A binder for this site on the bacterial small ribosomal subunit protein bS18 had to satisfy two kinds of chemistry at once. Exposed aromatic and aliphatic side chains offered nonpolar surface to bury, while the charged groups and backbone beside them needed hydrogen-bond partners to replace any water they lost.

The target sequence was: MMRRRKECRFCVEHGEEITPFAGYLSGFLTEKGKIVSRRTTGICARHQRKLTSAIKQARNLGILPYIER

The starting design was an antibody Fv with these heavy and light chains: VH: QVQLVQSGAEVKKPGSSVKVSCKASGYTFTKSLISWVRQAPGQGLEYLGIINPNPPYANYNEKFKGRVTITADKSTSTAYMELSSLRSEDTAVYYCARDQIPGGYFDQNMDVWGQGTMVTVSS VL: DVVMTQSPLSLPVTLGQPASISCRSSQSLVAFNGETFLYWFQQRPGQSPRRLIYKASNLDSGVPDRFSGSGSGTDFTLKISRVEAEDVGVYYCMQGFTSTVTFGQGTKLEIK

Predicted starting complex, target first:
Amino acid sequence: MMRRRKECRFCVEHGEEITPFAGYLSGFLTEKGKIVSRRTTGICARHQRKLTSAIKQARNLGILPYIER
Amino acid sequence: QVQLVQSGAEVKKPGSSVKVSCKASGYTFTKSLISWVRQAPGQGLEYLGIINPNPPYANYNEKFKGRVTITADKSTSTAYMELSSLRSEDTAVYYCARDQIPGGYFDQNMDVWGQGTMVTVSS
Amino acid sequence: DVVMTQSPLSLPVTLGQPASISCRSSQSLVAFNGETFLYWFQQRPGQSPRRLIYKASNLDSGVPDRFSGSGSGTDFTLKISRVEAEDVGVYYCMQGFTSTVTFGQGTKLEIK
Repeated sequence: MMRRRKECRFCVEHGEEITPFAGYLSGFLTEKGKIVSRRTTGICARHQRKLTSAIKQARNLGILPYIER
Repeated sequence: QVQLVQSGAEVKKPGSSVKVSCKASGYTFTKSLISWVRQAPGQGLEYLGIINPNPPYANYNEKFKGRVTITADKSTSTAYMELSSLRSEDTAVYYCARDQIPGGYFDQNMDVWGQGTMVTVSS
Repeated sequence: DVVMTQSPLSLPVTLGQPASISCRSSQSLVAFNGETFLYWFQQRPGQSPRRLIYKASNLDSGVPDRFSGSGSGTDFTLKISRVEAEDVGVYYCMQGFTSTVTFGQGTKLEIK
């Protein structure tokens, strides 16, 4: 059985650095406000760490909620 | 009704600075961001940066090489954009726009715009 | 920066006919949760931009239903089902996916 390997979109797209102001940050939270796991997203470990850091910084700055409830 | 009212037109010499104000009304100032966009005559739109009014924290388009400073005064519900070391290429209409706090309740991404402030840089 | 490419750049249209404007991004604008960070603006002559469409396909309040947005990933379209005289102006797409917001070059719609 062949399995299609997920590629990290941040590696492939060579976009700007992941920052707390990125509009997409909320799109990487679960409905309960937790950060989506890298198993689910296919994001590489390096970019997952940067994404997690950016989300935590955005929450500390008050521009992204910690949890929904 | 939600409104952003900007300061009046300015004529500046190269090497000077300009500070444009943007007064918000009709909504809770601290629950949205303010972004700044400019438009050179006959040209398209160019993003300058954004500010969270409370706590005050700004993010900038790196293309402006530290020449832009965006601030906010929550007591007057006013945002400011200052551009220094002006060049003739900085001649443009400067707009403020209400913007979305990521994960916020409404889709406010540049949903309300100020009337624009013409800044002319000439020798 | 994410490059936003519009076509056509000039769009003469006969009154009452449909119009279609294309916008392509240099990278996907879709977050994991399916949200698409693509926005459409109209700028009438001498006026500030006005948002028409948010998140690719959602029509803003007060915008006529002859306007619609579609697309996903990197390819997006703004359609006007029947062009009216008040629709004259420049139309911009914008991506709000990354922290540095970028706009398309604009499409000038005019009545021929």

Residues are numbered sequentially along each chain, not by an antibody convention. At the outset, the heavy chain covered a hydrophobic patch formed by target F21, L61 and I63, while the light chain met target R9, E13, E16 and the stretch around Y24. Every structure and binding effect described here came from computation, and none from experiment.

Trial 1 made the mutation light A31N in CDR-L1, where the alanine had rested against target G27. The change was predicted to stabilize the complex, and this variant became the running best. The asparagine lay against target Y24 and hydrogen-bonded to its backbone. That bond may have outweighed the losses nearby, which included a backbone hydrogen bond between light N33 and target G27.

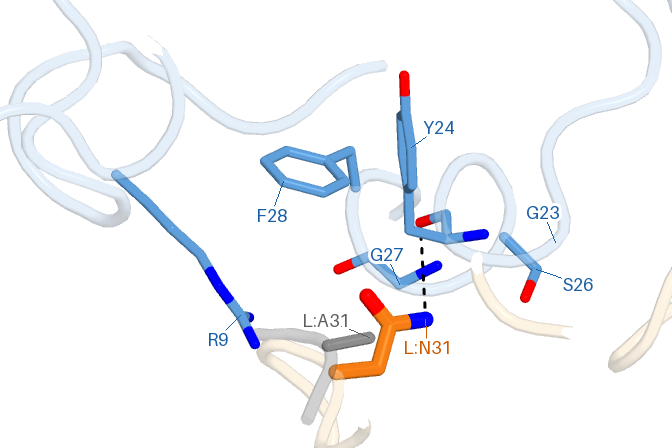
Light A31N is shown near target Y24 and G27, with the old side chain gray, the new one orange and target residues blue. Each close-up shows one of several predicted models, with close polar atoms joined by dashes; the description keeps to bonds found in a majority of the models.

Trial 2 introduced heavy N52I/N59M in CDR-H2. Heavy N52 had hydrogen-bonded to the backbone of target L61 and touched target I63, while heavy N59 had leaned on target F21. The pair scored level with the running best and was not kept. The isoleucine contacted target F21, L61 and I63, and the methionine stayed on F21. Added nonpolar contact may have offset the lost hydrogen bond, though the two mutations were not separated.

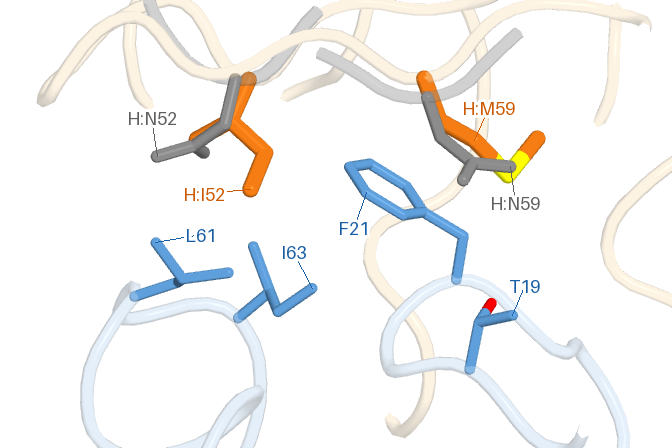
Heavy N52I/N59M is shown with target F21, L61 and I63.

In trial 3, light T100I replaced a CDR-L3 threonine that had hydrogen-bonded to target E16 through both backbone and side chain. Predicted binding was essentially unchanged, so the running best stood. The isoleucine made no lasting contact with the target, which suggested that the threonine's bonds brought little net gain, as can happen when water competes for the same groups.

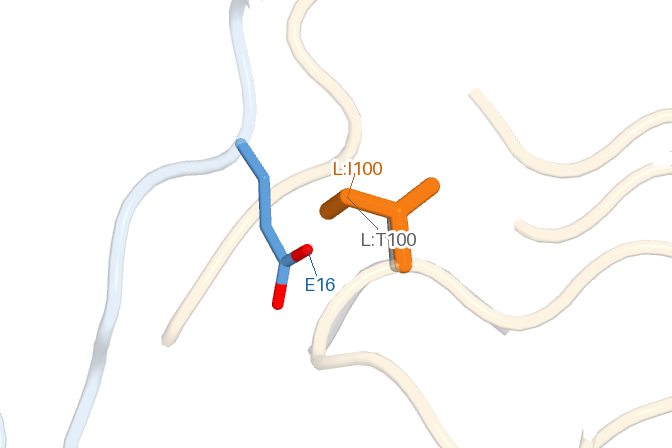
Light T100I appears beside target E16.

Trial 4 tested light N31F/S99H. Light N31 had engaged target Y24, while light S99 in CDR-L3 had hydrogen-bonded to target E16, T19 and the backbone of A22. The combination was computed to be strongly unfavorable and was dropped. No reliable bound structure emerged, so there were no new contacts to inspect, and this trial alone could not divide the loss between the mutations.

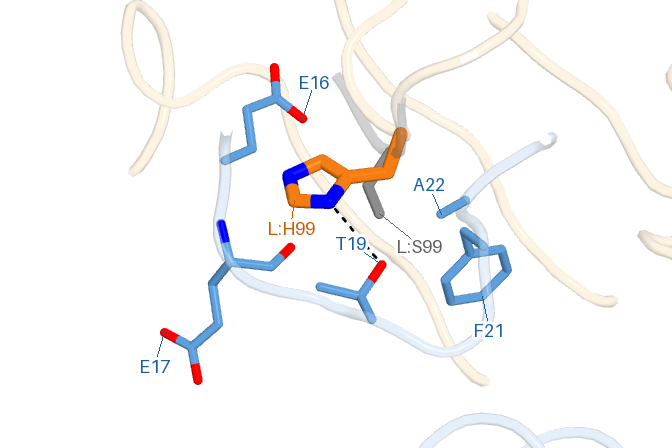
Light S99H, one mutation of the pair, is shown with target E16, T19 and A22.

Trial 5 made light S99R alone, replacing the same serine between target E16, T19 and A22. It scored far below the running best, and the antibody could not be placed on the target with confidence. Arginine might seem a natural partner for target E16, but its long side chain probably did not fit where a small hydroxyl had made short-range bonds.

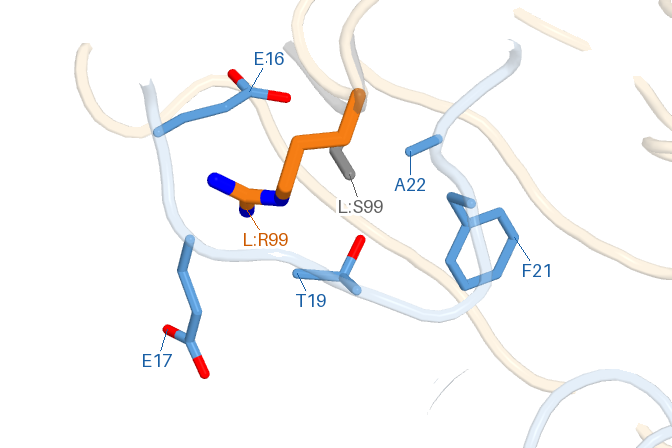
Light S99R is drawn among target E16, E17, T19 and A22.

Trial 6 turned to CDR-H1 with heavy L33F, at a leucine that had nestled against target F21 and I63. The mutation was predicted to diminish binding, and the leucine stayed. The phenylalanine retained target I63 but lost F21, and the hydrogen bond from heavy Y57 to target Q57 also disappeared. The rigid ring likely fitted this space less well and disturbed its neighbors.

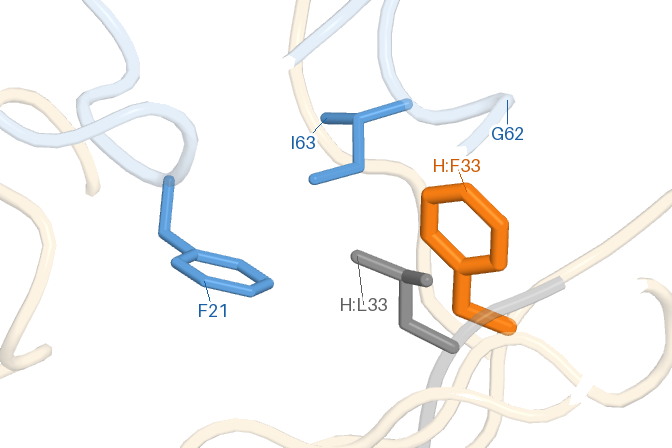
Heavy L33F is shown next to target F21, G62 and I63.

Trial 7 isolated light S99H, again replacing the serine bonded to target E16, T19 and A22. It was predicted to destabilize the complex and was set aside. The histidine still bonded to target E16 and T19, touched F21, and bonded to the backbone of E17 instead of A22. Despite these broader contacts, accommodating the ring may have strained the loop. The loss was milder than in trial 4, implying that light N31F had added to the damage there.

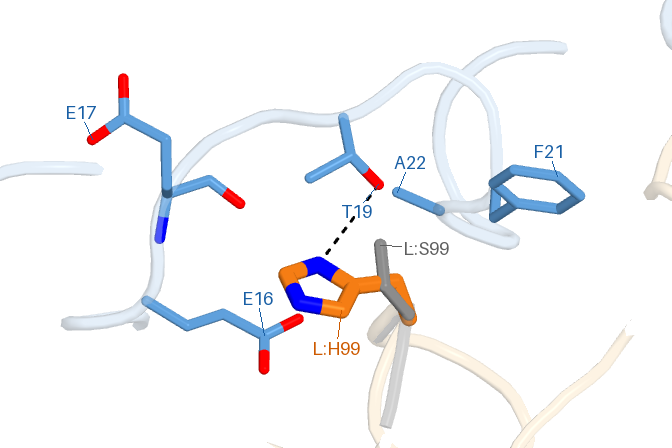
Light S99H is shown with target E16, E17, T19, F21 and A22.

In trial 8, light S28T added a methyl group to a CDR-L1 serine whose backbone and side chain had both bonded to target R9. The effect was computed to be neutral, leaving the running best in place. The threonine only grazed target R9, and light V30 lost its backbone bond to that arginine. These polar links apparently contributed little on balance.

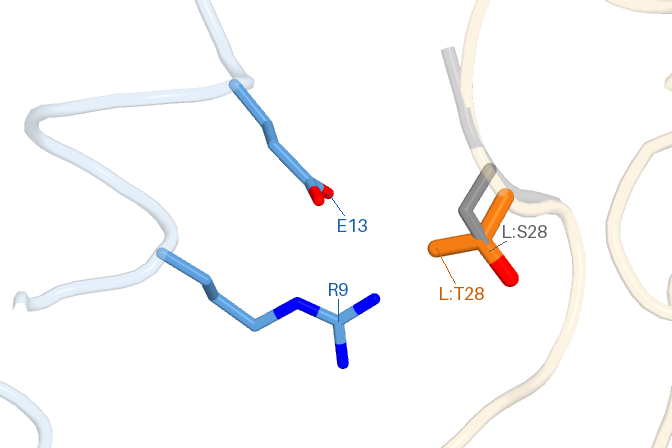
Light S28T appears near target R9 and E13.

Trial 9 made light N31S/S99I, altering the asparagine at target Y24 and the serine at target E16, T19 and A22. Binding was predicted to diminish sharply, and no dependable model of the complex resulted. Isoleucine is bulkier than serine and has no hydroxyl, so it plausibly suited this polar spot poorly, but the cost could not be assigned to either mutation alone.

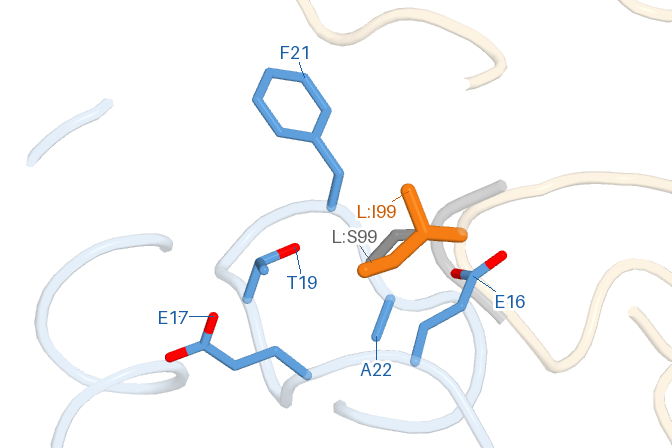
Light S99I, from the paired mutations, is drawn with target E16, T19 and A22.

Trial 10 revisited the threonine bonded to target E16 with light T100P. This variant scored far below the running best, and its binding geometry was left uncertain. Since isoleucine had given up the same bonds without penalty, the likelier cause was proline's ring, which restricts the backbone and could have reshaped CDR-L3.

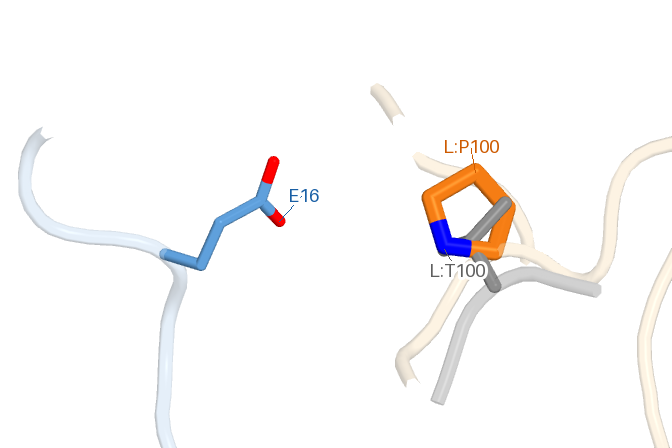
Light T100P is shown alongside target E16.

Trial 11 tried light N31R, exchanging the asparagine that touched target Y24 and bonded to its backbone. The mutation was predicted to destabilize the complex severely. With no trustworthy bound arrangement to examine, the reason remained a guess: a long, charged side chain may have lacked room so close to the target's backbone.

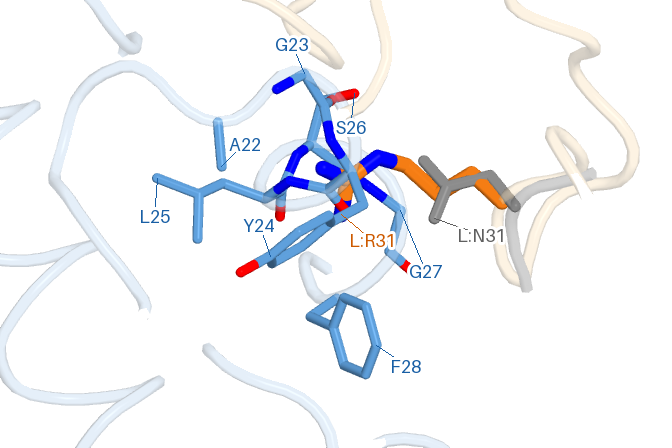
Light N31R is laid onto the earlier design's pose, near target G23, Y24, S26 and G27.

Trial 12 moved to CDR-H3 with heavy Y105W, where the tyrosine had rested on target P65. The variant scored about even with the running best and was not adopted. Tryptophan kept that contact and also reached target R69, but the extra surface seemed to add little.

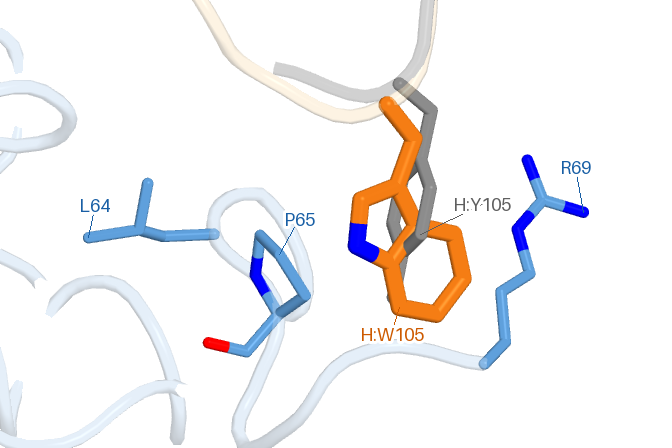
Heavy Y105W is shown with target L64, P65 and R69.

In trial 13, heavy N52M replaced the asparagine that bonded to the backbone of target L61 and touched I63. It was computed to be unfavorable and was discarded. Methionine lay along target L61, G62 and I63 without the hydrogen bond. The neutral pair in trial 2 had also lacked that bond, so perhaps the flexible methionine, which did not reach target F21, compensated less well.

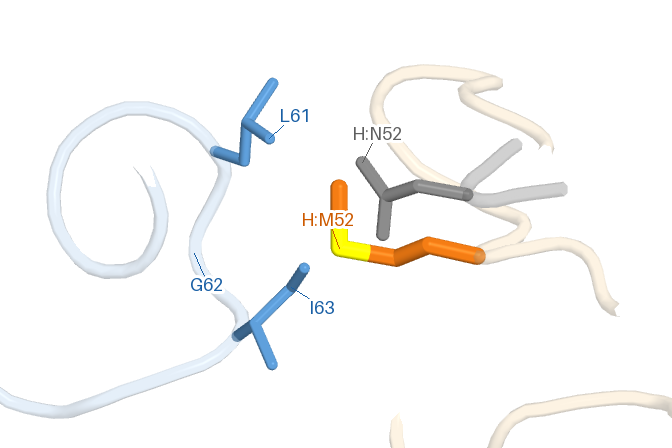
Heavy N52M appears beside target L61, G62 and I63.

Trial 14 made heavy Y105P, removing the aromatic ring that met target P65. Predicted binding hardly moved, and the running best was retained. Proline had no persistent contact with the target. Together with the tryptophan result, this suggested that the side chain here carried little weight in that design.

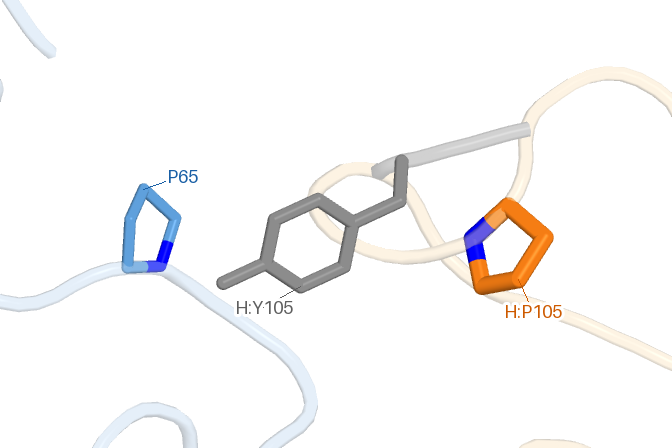
Heavy Y105P is drawn with target P65.

Trial 15 introduced heavy Q100E at a CDR-H3 glutamine that had no stable contact with the target. The mutation was predicted to boost binding and was carried into the running best alongside light A31N. The glutamate did not engage the target either, but heavy N52 and F106 gained contact with target F21, and heavy Y105 with target S26. Meanwhile, heavy N52 left target I63, and heavy Y57 lost its bond to target Q57. The new negative charge may have repositioned the loop or complemented this positively charged target, although no direct contact explained the gain.

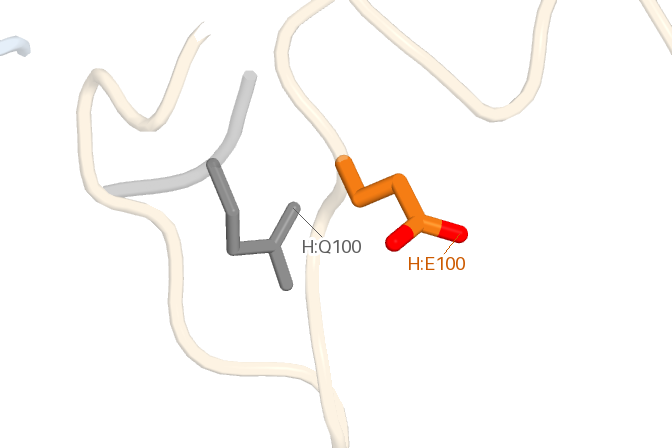
Heavy Q100E is shown with no target residue close enough to be drawn.

Trial 16 combined heavy P102I/light N31A. The CDR-H3 proline had made no consistent target contact, while light N31 by then touched target Y24 and G27 and hydrogen-bonded to S26. The pair scored above the running best and replaced it. The isoleucine likewise had no regular partner, and the restored alanine sat against target Y24. Elsewhere, heavy Y57 regained its bond to target Q57, light Q27 bonded to target E13, and light F32 reached target T40. Removing the proline may have relaxed CDR-H3, or the asparagine may have ceased to help in this background, but neither mutation could be credited alone.

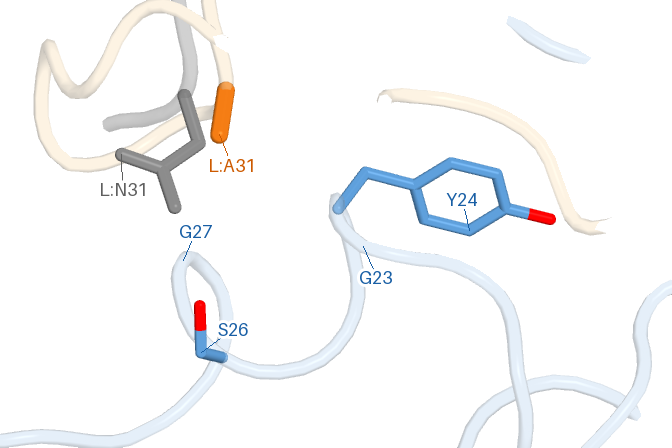
Light N31A is shown near target G23, Y24, S26 and G27.

The best design overall was the one from trial 16, which scored far above the start. Because light A31N had been reversed, it differed from the starting antibody only by heavy Q100E/P102I.

Its sequence was: VH: QVQLVQSGAEVKKPGSSVKVSCKASGYTFTKSLISWVRQAPGQGLEYLGIINPNPPYANYNEKFKGRVTITADKSTSTAYMELSSLRSEDTAVYYCARDEIIGGYFDQNMDVWGQGTMVTVSS VL: DVVMTQSPLSLPVTLGQPASISCRSSQSLVAFNGETFLYWFQQRPGQSPRRLIYKASNLDSGVPDRFSGSGSGTDFTLKISRVEAEDVGVYYCMQGFTSTVTFGQGTKLEIK

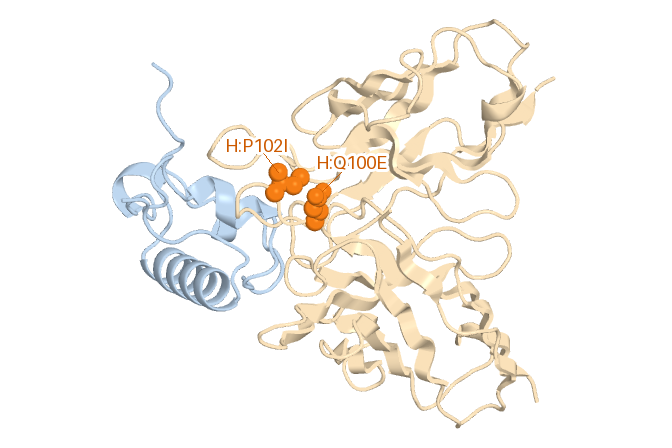
The whole final complex is shown with the target pale blue, the binder pale orange and the side chains that differ from the start as orange spheres.

Taken together, the predictions favored a heavy chain that covered target F21, L61 and I63 with nonpolar and aromatic side chains, supplied by heavy L33, I50, P55, Y57, I101 and F106. Heavy N52 and the backbone of heavy F106 added hydrogen bonds to the target's backbone. On the light chain, F32 covered target F28, T40 and T41, while light F97 paired with the backbone of target G23 and Y24. Most of these positions were never mutated, so their importance rested on modelled contacts alone.

The clearest predicted preferences were for a small hydroxyl at light S99, bridging target E16, T19 and A22, and for a compact alanine or asparagine at light position 31. Larger residues at those two sites were disfavored, as were proline at light 100, phenylalanine at heavy 33 and methionine at heavy 52, whereas light 28 and heavy 105 tolerated the changes tried. In CDR-H3, the predictions favored glutamate at heavy 100 and, together with alanine at light 31, isoleucine at heavy 102, even though neither heavy-chain residue held a lasting contact with the target.